The target is the DUF4351 domain-containing protein from Nocardia cyriacigeorgica.

Target sequence: MTTAERLMAQGRAEGMAEGEMRGQREVLLLLLEAKFGLLPPGVVAAVRTADPAEQWVWARRVVMAWTLGDVFSWSSWDEGEMRGARSAVTGLLKTRFGELPIEFESMVQAADSDQLRMWGRRILTESTIEDVFA

Starting minibinder sequence: SRRRFAGGPGAEAEAARLARATRRFLSRVYRDFLRDEPDASPAEIREFYSRLMDLLRRTLDRL

All structures and binding outcomes here are computer predictions, not measurements.

## Thr59Val

Thr59Val, in the binder's third helix, gives a predicted tighter binder than the starting design. Both side chains lie against target Leu30 and Leu31, but valine replaces a hydroxyl with a methyl, which may suit these leucines better. The binder also repositions, so the gain may not be purely local. This variant becomes the reference.

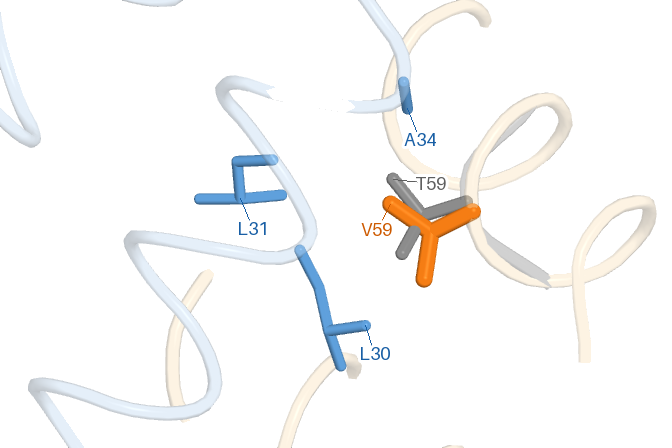
Thr59Val beside target Leu30, Leu31 and Ala34, with the old side chain gray, the new one orange and target residues blue. Each close-up shows one of several predicted models, with close polar atoms joined by dashes; some don't hold up in repeat predictions, and the text doesn't count them.

## Arg17Lys

For Arg17Lys, in the second helix, the predicted result is a loss relative to the reference. Arginine forms a salt bridge with target Glu26, whereas lysine finds no lasting partner, and binder Glu14 and Leu18 also lose touch with Glu26. Charge alone seems insufficient, perhaps because the bridge needs arginine's reach and broad guanidinium group. Arg17 stays.

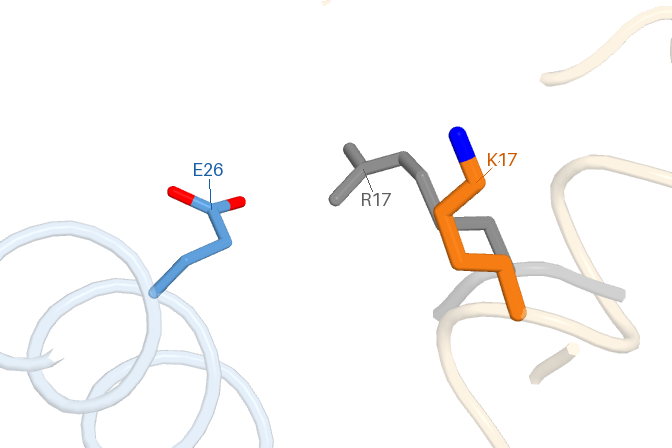
Arg17Lys near target Glu26.

## Phe25Ile

Predicted binding improves after Phe25Ile, in the second helix. Isoleucine keeps phenylalanine's contacts with target Gln24, Val27 and Trp56 but gives up Leu31 and Ala59. Meanwhile, binder Val29 gains target Ala59, and binder Leu63 gains target Leu30. The smaller side chain may let the neighboring surfaces settle together. The reference now carries Ile25 and Val59.

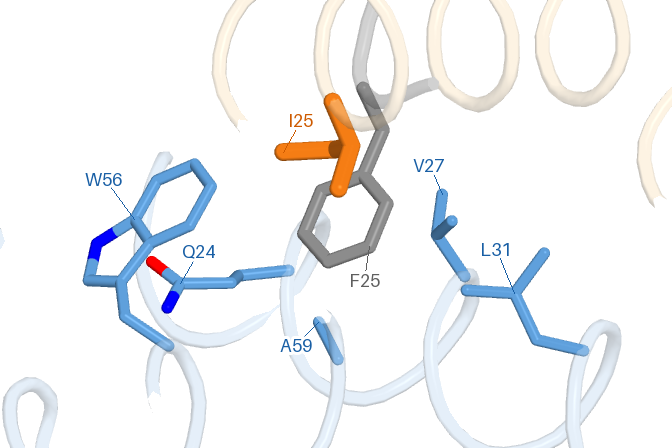
Phe25Ile among target Gln24, Val27, Leu31, Trp56 and Ala59.

## Val59Thr

With Val59Thr, the binder is expected to bind about as well as before. The restored threonine still meets target Leu30 and Leu31, and binder Leu52 picks up target Val63. Valine's earlier advantage therefore seems to depend on context, since it is not evident with Ile25 present. The reference keeps Val59.

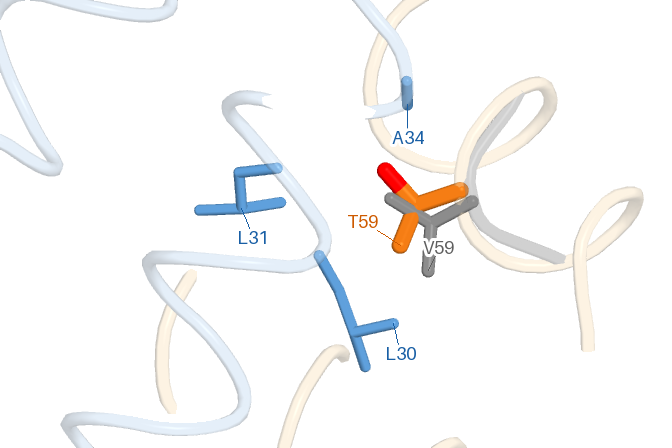
Val59Thr beside target Leu30, Leu31 and Ala34.

## Ser27Ala

Modelled binding holds steady with Ser27Ala, in the second helix. Serine has no consistent contact, while alanine touches target Met8. A methyl group suits both a helix and a methionine neighbor, but this contact outside the main site apparently adds little. Ser27 is retained.

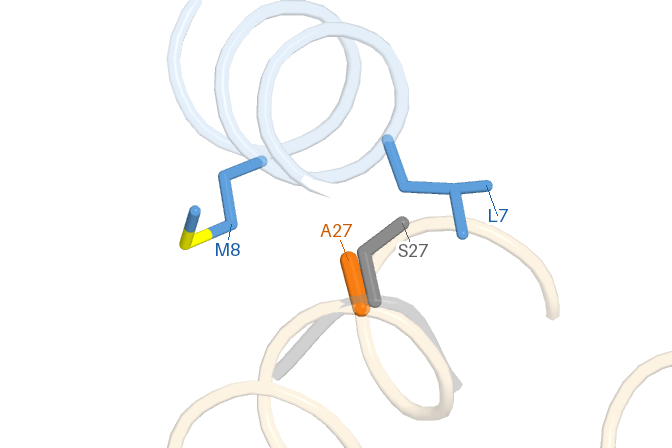
Ser27Ala near target Leu7 and Met8.

## Asp54Glu

Introducing Asp54Glu into the third helix leaves the predicted grip on the target unchanged. Neither acid engages the target consistently, so the extra methylene presumably has nothing to reach. The substitution is not carried forward.

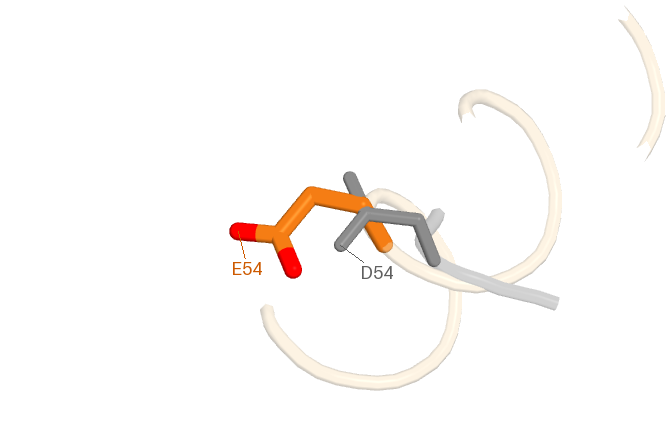
Asp54Glu, with no target residue close enough to be drawn.

## Asp36Arg

The Asp36Arg variant, altered late in the second helix, is predicted to bind about as tightly as the reference. A salt bridge with target Arg60 gives way to neighboring positive charges, and the binder moves. Binder Glu37 also loses its bridge to Arg60, while binder Ile25 and Val29 lose target Trp56 and Ala59, respectively.

New contacts may compensate: binder Asp32 pairs with target Arg60 and touches Trp56, and binder Arg62 bridges to target Glu33. Arg60 thus still has an acidic partner. Asp36 stays.

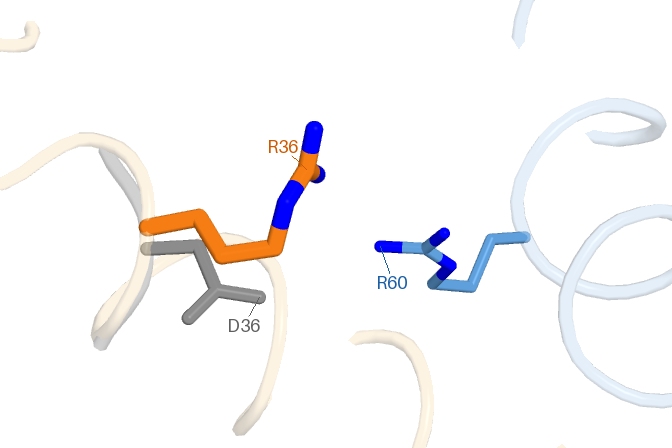
Asp36Arg beside target Arg60.

## Leu26Ile

For Leu26Ile, in the second helix, the computed outcome is weaker binding than the reference. Leucine rests against target Leu31, which isoleucine only grazes. The two are the same size, so shape is the likely cause, with isoleucine carrying its branch closer to the backbone. Leu26 remains.

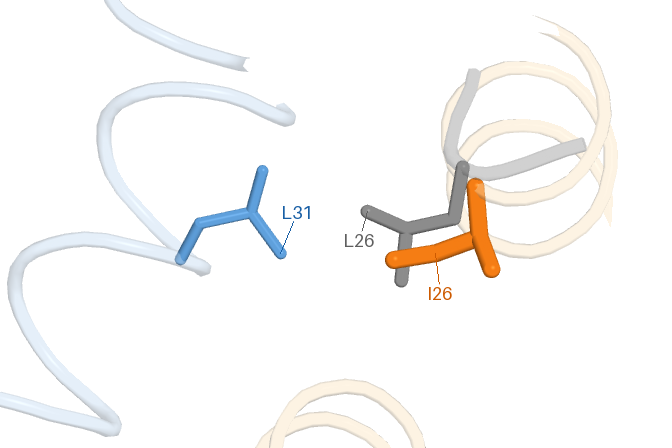
Leu26Ile beside target Leu31.

## Phe48Met

Predicted binding deteriorates after Phe48Met, in the third helix. Methionine still meets target Val63 and Met64, as phenylalanine does. Elsewhere, binder Val29 loses target Ala59, binder Arg51 loses target Val63, and binder Glu37 no longer bridges to target Arg60. The rigid ring may support the surrounding interface better than a flexible chain. Phe48 is kept.

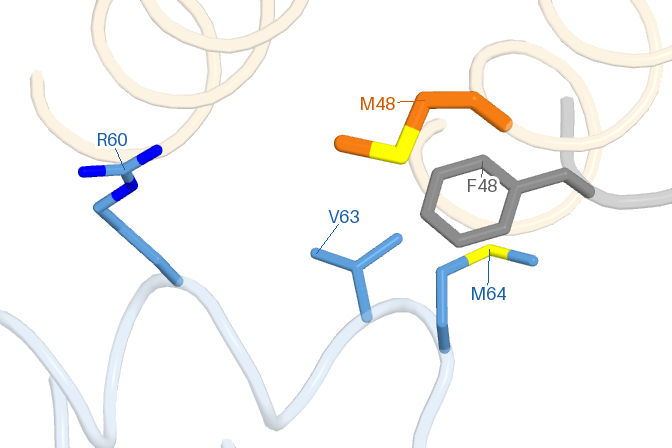
Phe48Met near target Arg60, Val63 and Met64.

## Arg62Asn

Arg62Asn, at the end of the third helix, leaves the binder about level with the reference in predicted affinity. Arginine's long side chain lies along target Glu33 and Ala34, while the shorter asparagine only brushes Ala34. These contacts appear to contribute little. The reference retains Arg62.

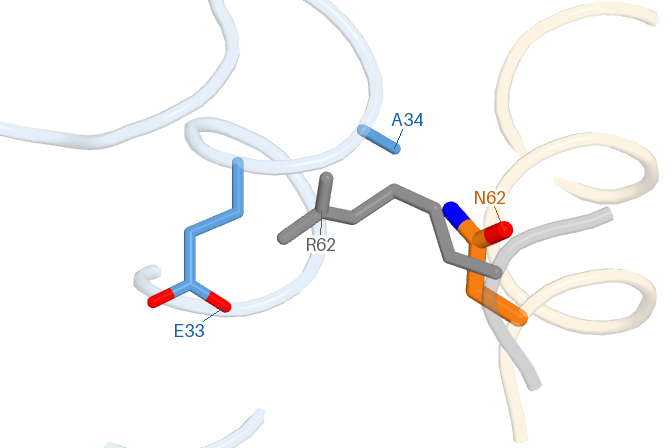
Arg62Asn beside target Glu33 and Ala34.

## Phe33Leu

Modelled binding falls below the reference with Phe33Leu, in the second helix. Phenylalanine lies against target Arg60, a contact leucine does not sustain. Aromatic rings are good partners for arginine, which may explain the preference. The same contacts from binder Val29, Glu37 and Arg51 disappear as with Phe48Met, and a new hydrogen bond from binder Asp32 to target Trp56 does not appear to make up for them. Phe33 stays.

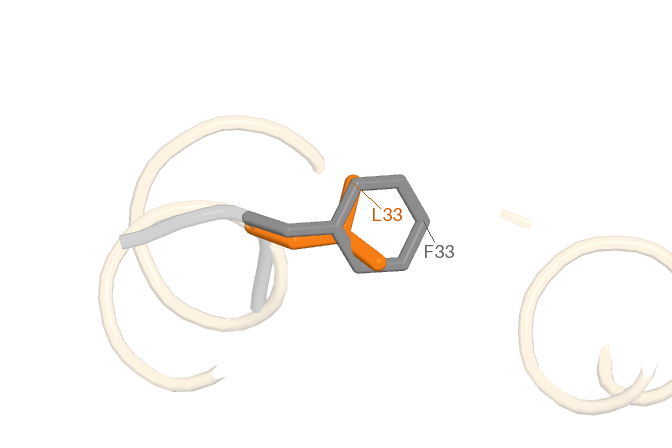
Phe33Leu, with no target residue close enough to be drawn.

## Glu14Arg

Placing Glu14Arg in the second helix leaves the expected grip much the same. A like-charge approach to target Glu26 becomes a salt bridge, and binder Leu52 gains target Val63. This looks favorable, but binder Arg17 already pairs with Glu26, so another partner may be redundant. Glu14 is retained.

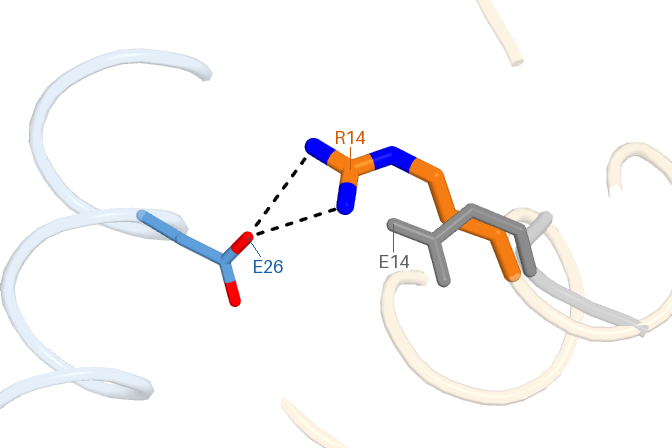
Glu14Arg near target Glu26.

## Arg51Phe

Arg51Phe, in the third helix, yields a binder predicted to be about as tight as the reference. Phenylalanine preserves the contacts with target Val63 and Met64, adds Leu124, and removes a positive charge near target Lys35 and Arg121. The contacts do not explain why this brings no gain. Arg51 remains.

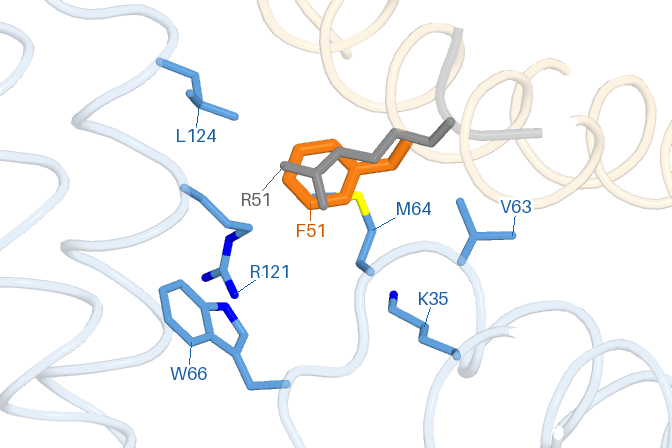
Arg51Phe among target Lys35, Val63, Met64, Trp66, Arg121 and Leu124.

## Glu47Asp

For Glu47Asp, also in the third helix, the computed result is parity with the reference. Glutamate rests against target Met64, which the shorter aspartate scarcely reaches. That contact seems dispensable, perhaps because binder Phe48 and Arg51 also cover Met64. Glu47 is kept.

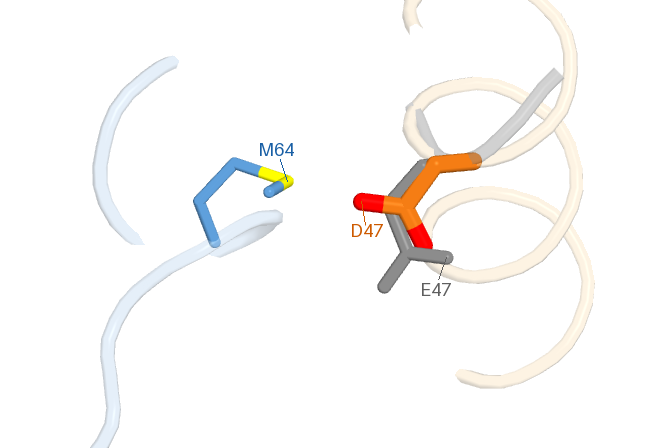
Glu47Asp beside target Met64.

## Arg28Thr

Predicted binding weakens after Arg28Thr, in the second helix. Both residues touch target Trp56, but the binder changes position and its Arg51 loses target Val63. Threonine cannot offer an indole ring the long, positively charged surface that arginine can, and it is less suited to a helix. Either difference could contribute. Arg28 stays.

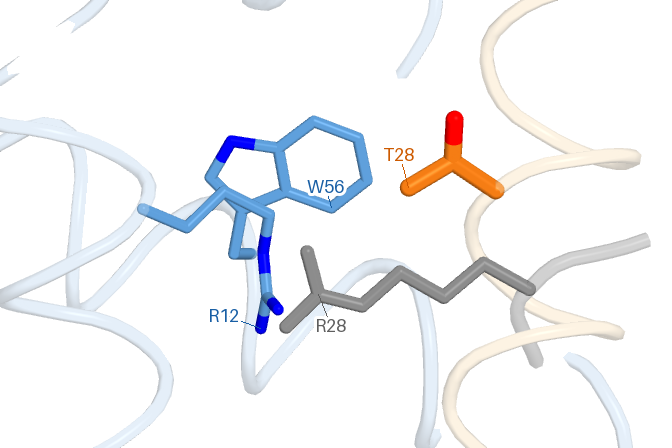
Arg28Thr near target Arg12 and Trp56.

## Leu63Trp

With Leu63Trp, at the binder's C-terminus, the binder is expected to bind less well than the reference. Tryptophan keeps leucine's contact with target Leu30. Next door, binder Arg62 trades its close fit against target Glu33 and Ala34 for a salt bridge to Glu33, and binder Leu52 gains target Val63. Because Arg62Asn is tolerated, the change at Arg62 is a doubtful explanation, and the bulky ring may simply fit less well. Leu63 is retained.

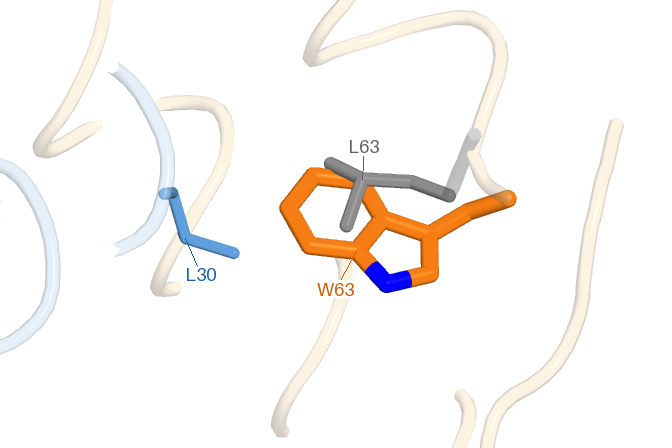
Leu63Trp beside target Leu30.

## What the target wants

The best design carries Phe25Ile and Thr59Val. It is predicted to bind far better than the starting design, and its modelled interface is confident.

Final sequence: SRRRFAGGPGAEAEAARLARATRRILSRVYRDFLRDEPDASPAEIREFYSRLMDLLRRVLDRL

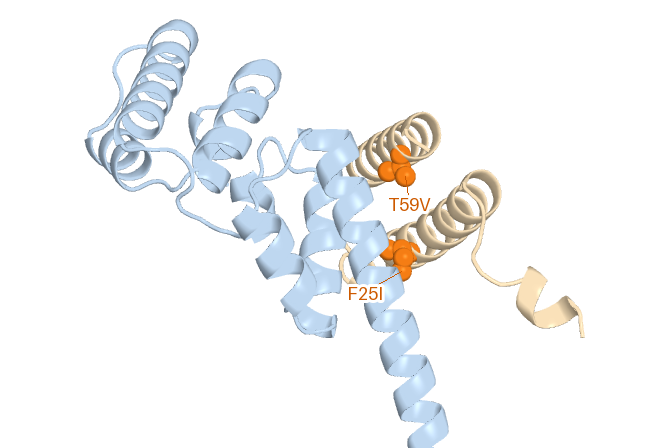
The final complex, with the target pale blue, the binder pale orange and the side chains that differ from the start as orange spheres.

The predictions favor a closely fitted aliphatic surface against target Val27, Leu30 and Leu31. On the binder, that means isoleucine over phenylalanine at 25, leucine over isoleucine at 26, and leucine over tryptophan at 63. Position 59 takes valine, although threonine does about as well alongside Ile25. Binder Leu18, Thr22, Val29 and Leu55 fill out the interface, but their preferences are untested.

Around this surface, the predictions favor binder Phe33 against target Arg60, binder Phe48 against target Val63 and Met64, binder Arg28 against target Trp56, and binder Arg17 paired with target Glu26. Acids near target Arg60 look suitable, though the partner can vary. Binder positions 14, 27, 36, 47, 51, 54 and 62 each tolerate the substitution tried, without a predicted gain.

The changes to avoid are replacing those phenylalanines with aliphatic residues, shortening Arg17 or Arg28, moving the branch at 26 and adding bulk at 63. Even conservative substitutions can cost predicted affinity at these positions, while an added salt bridge or a relieved charge repulsion elsewhere does not reliably improve it.